Target, the hydrogenase maturation factor HypA: MHEATITSALVKTLLAEATRHGVTHVKRVTVKIGMLKAVEPQALSFCFNMFAEGTIAENAELVIEHLPPIARCRGCQVQFKVPKFKFRCPDCDDTNLEIIQGEELFIDSFEI

Starting design, a 65-residue minibinder: PLFEEEYRRNGVYLRLTYYPEERDGRRRWRAVAEVIRGDLRFKVIFYSDDEAEIYRKADEFRARQ

Computed backbone of the complex, before any changes:
């Protein structure tokens, strides 16, 4: 399962970094997920609870914050939020875009 | 934020920021420890109802780095 693989890596990273910094219990984890990342939030939450069982993150609340897609037109350099996933520059109608936000998945913070 | 502090030790950059907060009519304190080590960046968040305790918790966290 795609979400299971992603979540396993997230939990491994969380536990490694928490342990490295002397953390012995995690109450809440905030993850930021770009809207262009093909991840189902409910599946991610289910897998997180499963992988966190028996660890310092057991029963931790998973908070998912979504990041809207933002692009920069390579033709005219304007930055814009991509409306309704329409990948076209609003100023010059160019489709040659750089995605600068919306493809991320990372741990933002955790509360101890 | 009330103020912030910066530390560097063993390849770890740490920025501590302290915020007074009000929750349910009660004063509390939030400390945010931004940890940067190489390409890795994340935040560790602490709370306390006592100002002196939040500084002590942050000092203990810093000492473990």
């Amino acid at each position: 399962m795609h979400e299971a693989t992603i979540t396993s890596a997230l939990v491994k990273t969380l536990l490694a970094e928490a342990t490295r910094h002397g953390v012995t219990h995690v109450k809440r984890v905030t993850v930021k997920i770009g809207m262009l990342k093909a991840v189902e939030p409910q599946a991610l939450s289910f897998c997180f609870n499963m992988f966190a069982e028996g660890t310092i993150a057991e029963n931790a609340e998973l908070v998912i914050e979504h990041l809207p897609p933002i692009a920069r037109c390579r033709g005219c350099q304007v930055q814009f939020k991509v409306p309704k996933f329409k990948f076209r520059c609003p100023d010059c109608d160019d489709t040659n875009l750089e995605i600068i936000q919306g493809e991320e998945l990372f741990i933002d913070s955790f509360e101890i | 934020p009330l103020f912030e502090e910066e530390y560097r030790r063993n390849g770890v950059y740490l920025r501590l920021t302290y915020y007074p907060e009000e929750r349910d009519g009660r004063r509390r304190w939030r400390a945010v420890a931004e940890v940067i080590r190489g390409d890795l960046r994340f935040k560790v968040i602490f709370y306390s109802d006592d100002e002196a305790e939040i500084y002590r918790k942050a000092d203990e966290f810093r000492a473990r780095q």

The site on HypA comprised a strand running from Ile107 to Glu111, the following Ile112, and a helix bearing Glu17, Arg20 and His21 that led into a loop at Gly22 and Val23. The binder's fourth strand paired with the target strand, while its third strand and C-terminal region met the target helix. All structures and effects were computed by structure prediction, and none was measured in the laboratory. Each variant was compared with the baseline, the best design up to that point.

Mutation of binder Tyr47 to Pro was expected to reduce affinity. Proline still lay against target Glu111, but binder Gln65 lost its hydrogen bond to the backbone of target His21. Proline lacks an amide hydrogen and restricts the backbone, so it may have strained the pairing strand. The starting design remained the baseline.

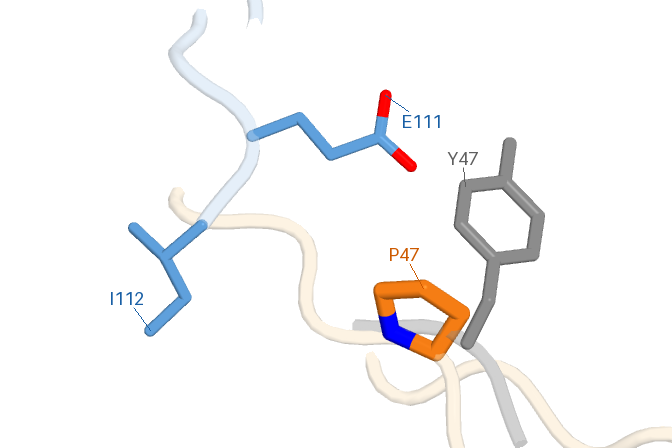
Binder Tyr47 to Pro, with the old side chain in gray, the new one in orange, and target Glu111 and Ile112 in blue. Only one of the repeated predictions is pictured each time, with dashes for its possible hydrogen bonds; the text goes by what most predictions agree on, which may be fewer bonds.

A variant combining Val35 to Asn, Ile45 to Tyr and Phe46 to Met was predicted to reduce affinity and was dropped. Tyr45 kept the strand pairing and Met46 still touched target Ile112, but position 35 lost its marginal contact with target His21. Binder Arg37 also lost its salt bridge to target Glu17, although binder Asp39 gained hydrogen bonds to the target helix. No single mutation could be blamed.

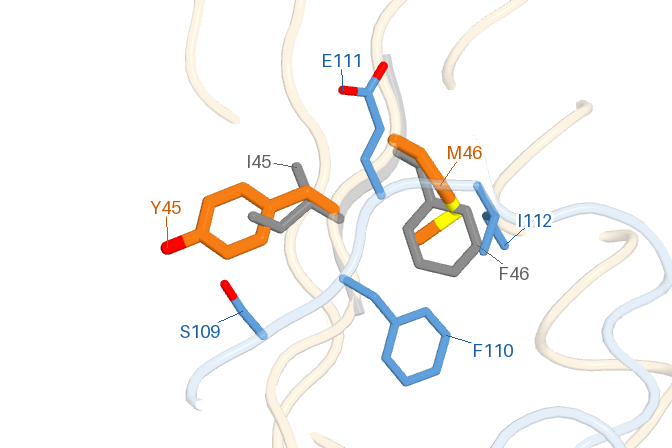
Binder Ile45 to Tyr and Phe46 to Met, beside target Ser109 through Ile112.

Changing Leu40 to Asn left predicted affinity about the same. Leucine had rested against target Glu17, whereas asparagine only grazed it, suggesting that this contact contributed little. Leu40 was retained.

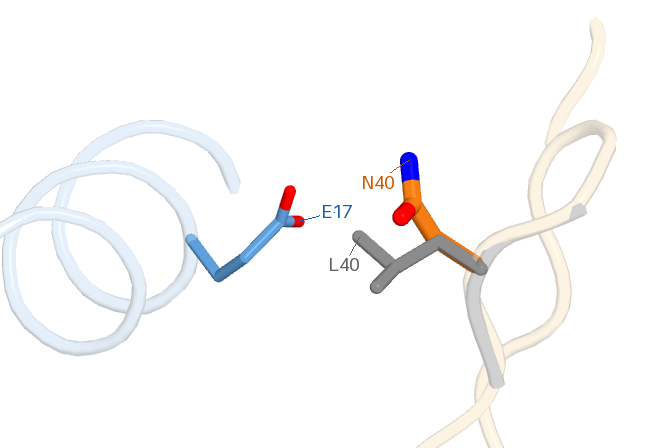
Binder Leu40 to Asn, near target Glu17.

Ile45 to Asn was expected to reduce affinity greatly and was rejected. Isoleucine had contacted target Glu111 while its backbone hydrogen-bonded to target Phe110 and Ile112. The variant could not be placed reliably on the target, so its contacts were unknown. Isoleucine is β-branched and favors extended strands, and the polar asparagine, a poor strand former, plausibly undermined the pairing.

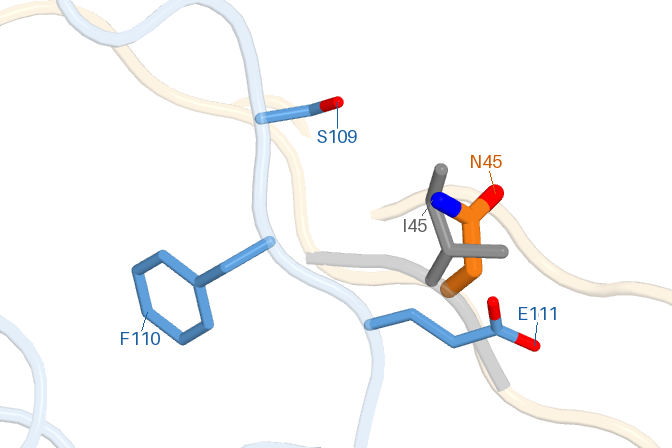
Binder Ile45 to Asn, with target Ser109, Phe110 and Glu111.

The single mutation Phe46 to Met was expected to enhance affinity. Both side chains lay against target Ile112, and binder Ile45 now also reached target Ser109. The flexible methionine may have let the strands settle together while preserving hydrophobic contact. This suggested that the earlier triple variant had suffered from its other mutations or from their combination. Met46 entered the baseline.

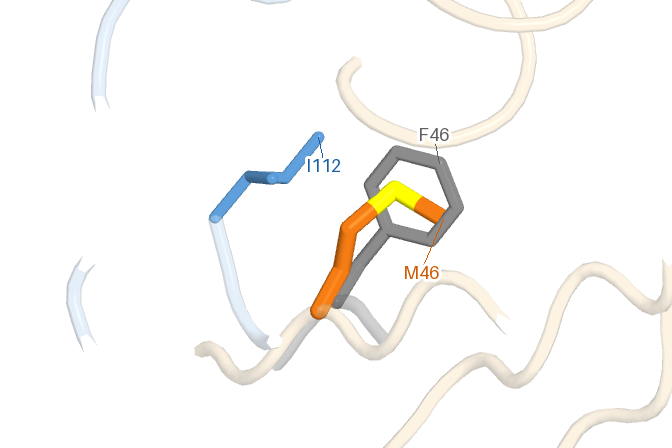
Binder Phe46 to Met, beside target Ile112.

With Arg37 to Val, a large reduction in affinity was predicted. Arginine had formed a salt bridge with target Glu17, hydrogen-bonded to target His21 and lain along target Arg20. The short valine retained only a glancing contact with Arg20. Arginine's reach and polar interactions apparently outweighed the nearby like charge, and it was kept.

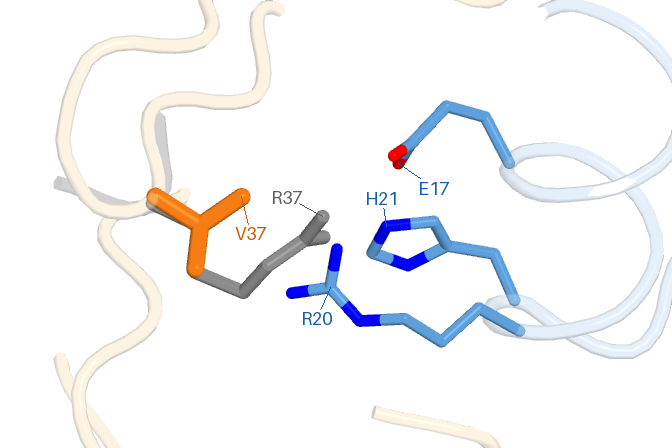
Binder Arg37 to Val, with target Glu17, Arg20 and His21.

Arg64 to Leu was expected to have little effect on affinity and was not adopted. Leucine maintained contact with target Gly22 but gave up the hydrogen bond to its backbone, which therefore seemed dispensable.

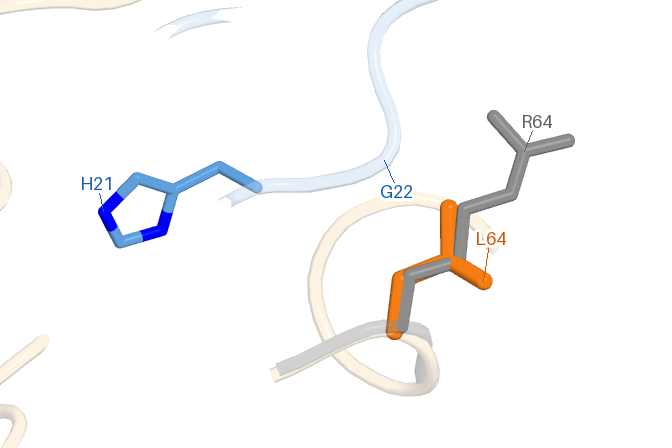
Binder Arg64 to Leu, near target His21 and Gly22.

Together, Lys43 to Thr, Ile45 to Thr and Gln65 to Val were expected to reduce affinity sharply. The backbone hydrogen bonds between the strands survived. However, position 43 lost its salt bridge to target Asp108, position 45 no longer covered target Ser109 and Glu111, and Val65 could not reproduce glutamine's hydrogen bonds to target His21. The individual costs were unresolved, but backbone pairing alone appeared insufficient. The baseline was unchanged.

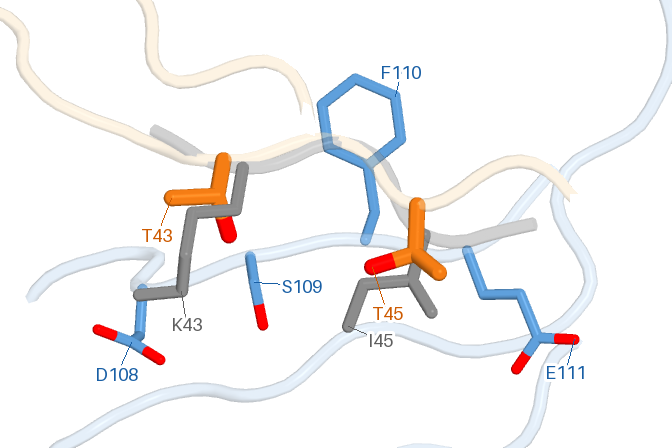
Binder Lys43 to Thr and Ile45 to Thr, alongside target Asp108 through Glu111.

For Tyr47 to Lys, predicted affinity was essentially unchanged. Lysine kept the contact with target Glu111 and added a salt bridge to it, but also brought a positive charge close to target Arg28. Attraction and repulsion may have cancelled, and Tyr47 stayed.

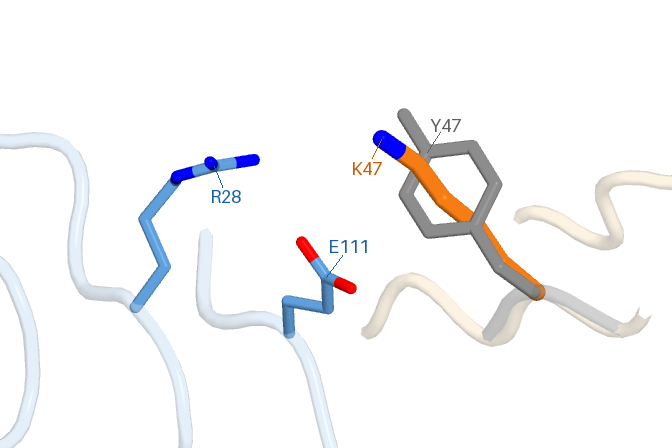
Binder Tyr47 to Lys, with target Arg28 and Glu111.

Mutating Phe61 to Ile in the binder helix was expected neither to enhance nor to reduce affinity appreciably. The smaller side chain still met target His21 but no longer reached target Val23. Binder Arg64 gained contact with target His21, while binder Arg64 and Gln65 lost hydrogen bonds to the target backbone. The baseline kept phenylalanine.

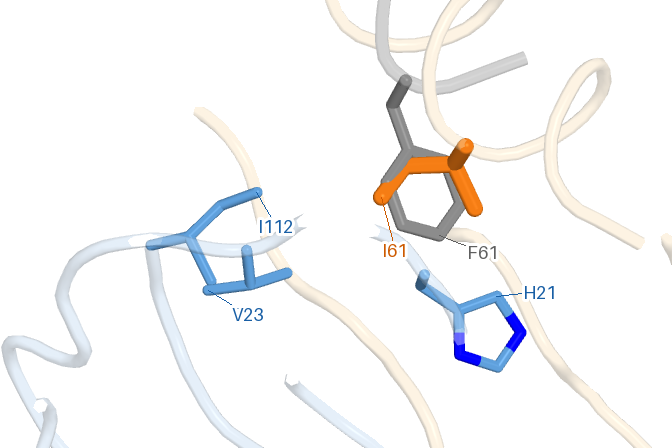
Binder Phe61 to Ile, near target His21, Val23 and Ile112.

The combination of Lys43 to Arg, Ile45 to Met and Met46 to Gly was predicted to reduce affinity greatly and was discarded. Arg43 reproduced lysine's interactions, including the salt bridge to target Asp108. Met45 kept its backbone bonds but lost side-chain contact with target Ser109 and Glu111, and Gly46 scarcely reached target Ile112. Poorer packing and the flexibility of glycine were plausible causes, although the mutations were not tested separately.

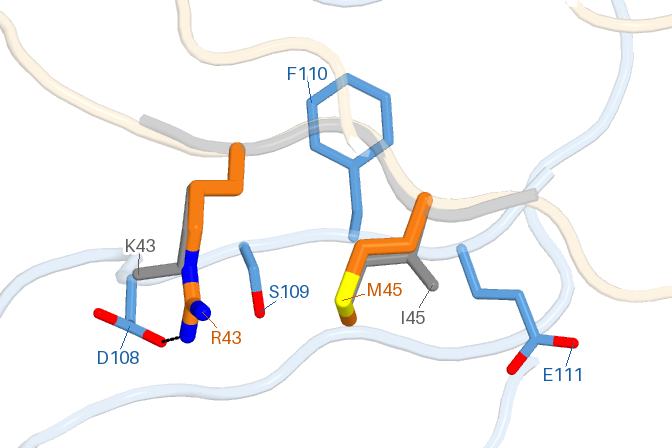
Binder Lys43 to Arg and Ile45 to Met, beside target Asp108 through Glu111.

Phe42 to Tyr was expected to enhance affinity. The ring stayed against target Glu17 and Phe110, and the added hydroxyl hydrogen-bonded to target Glu17 and His21. Binder Arg37 lost its hydrogen bond to that histidine, and binder Gln65 lost its bond to the histidine's backbone. Tyrosine probably suited this spot because an aromatic surface on the target strand adjoined polar groups on the helix. Tyr42 joined Met46 in the baseline.

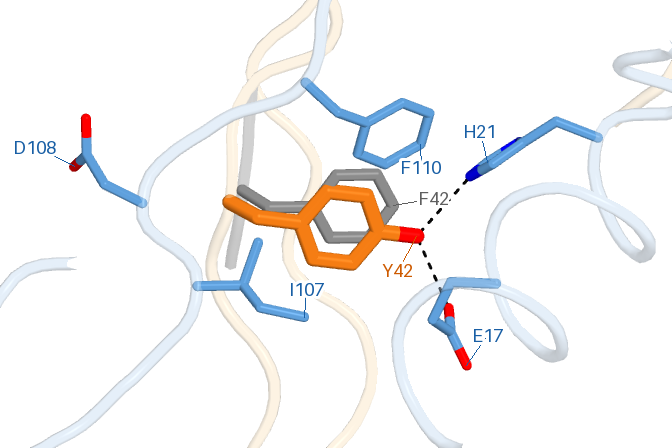
Binder Phe42 to Tyr, among target residues including Glu17, His21 and Phe110.

A variant carrying Tyr42 to Asn, Met46 to Ile and Gln65 to Met was expected to reduce affinity severely. Asn42 still touched target Glu17 but lacked tyrosine's hydrogen bonds and its contact with target Phe110. Met65 gave up the hydrogen bond to target His21, whereas Ile46 preserved contact with target Ile112. Loss of the ring may have mattered, but its share could not be separated. None of these mutations was kept.

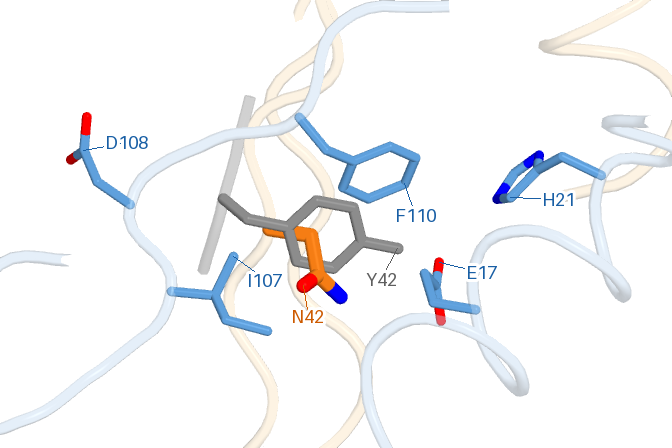
Binder Tyr42 to Asn, among target residues including Glu17, His21 and Phe110.

Tyr47 to His made no clear difference to predicted affinity and was not carried forward. Histidine remained against target Glu111 and added a hydrogen bond to it. As with lysine, an extra polar interaction here brought no evident benefit, perhaps because water competed for the glutamate.

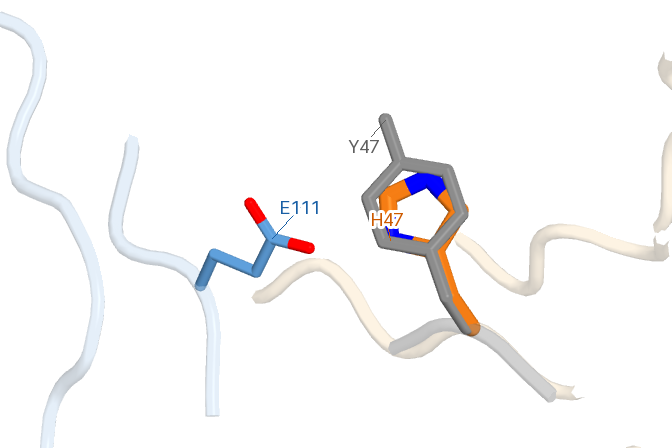
Binder Tyr47 to His, beside target Glu111.

With Glu53 to Asp, affinity was expected to stay about level. Neither residue at this binder helix position made persistent contact with the target, and the charge was conserved. Glu53 remained.

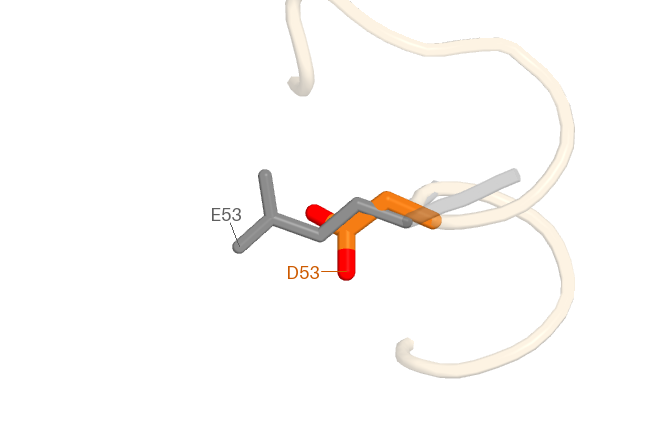
Binder Glu53 to Asp, with no target residue near enough to be shown.

Introduced together, Phe3 to Ala, Pro20 to Ala and Phe61 to Ile were expected to enhance affinity and were adopted. Binder positions 3 and 20 had no lasting target contact before or after. Ile61 stayed against target His21, formed a backbone hydrogen bond with it and reached target Ile112. Binder Arg37 gained packing against target Glu17, while binder Gln65 lost its hydrogen bond to target His21. Because Phe61 to Ile alone had been neutral before Tyr42 was present, the gain could have reflected the new background, an effect of the alanines on the fold, or both. The contacts did not settle this.

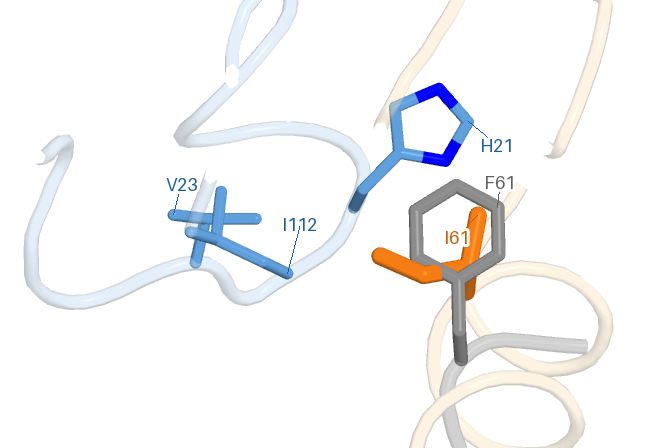
Binder Phe61 to Ile, with target His21, Val23 and Ile112.

The best design overall carried Ala3, Ala20, Tyr42, Met46 and Ile61. Its interface was confidently modelled, and these mutations were expected to enhance affinity greatly over the starting design.

Final sequence: PLAEEEYRRNGVYLRLTYYAEERDGRRRWRAVAEVIRGDLRYKVIMYSDDEAEIYRKADEIRARQ

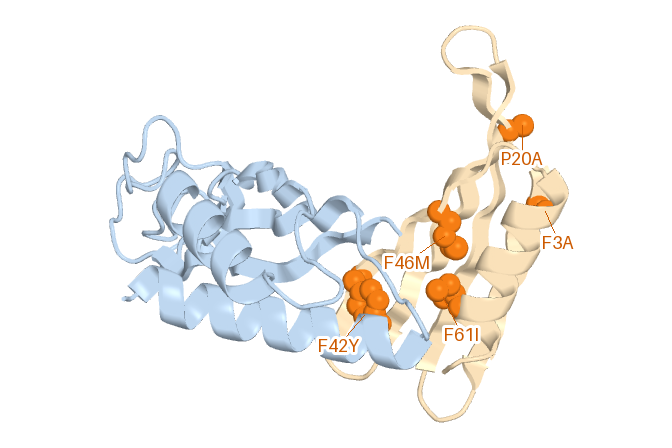
The final complex, with the target in pale blue, the binder in pale orange and side chains that differ from the start as orange spheres.

Overall, the predictions favored a binder strand paired through positions 43 and 45 with target Asp108, Phe110 and Ile112, and supported by its side chains. These were a tyrosine at 42 linking target Phe110 to Glu17 and His21, a positive residue at 43 facing target Asp108, and isoleucine at 45 over target Ser109 and Glu111. Hydrophobic binder residues at 44, 46 and 61 gathered around target Ile112, with methionine preferred to phenylalanine at 46. Against the target helix, the predictions favored the long, charged binder Arg37 reaching target Glu17. Binder positions 40, 47, 53 and 64 tolerated the substitutions tried, apart from proline at 47. Also disfavored were valine at 37, asparagine at 45, and combinations that stripped side-chain contacts from binder positions 42 to 46, even where backbone pairing survived.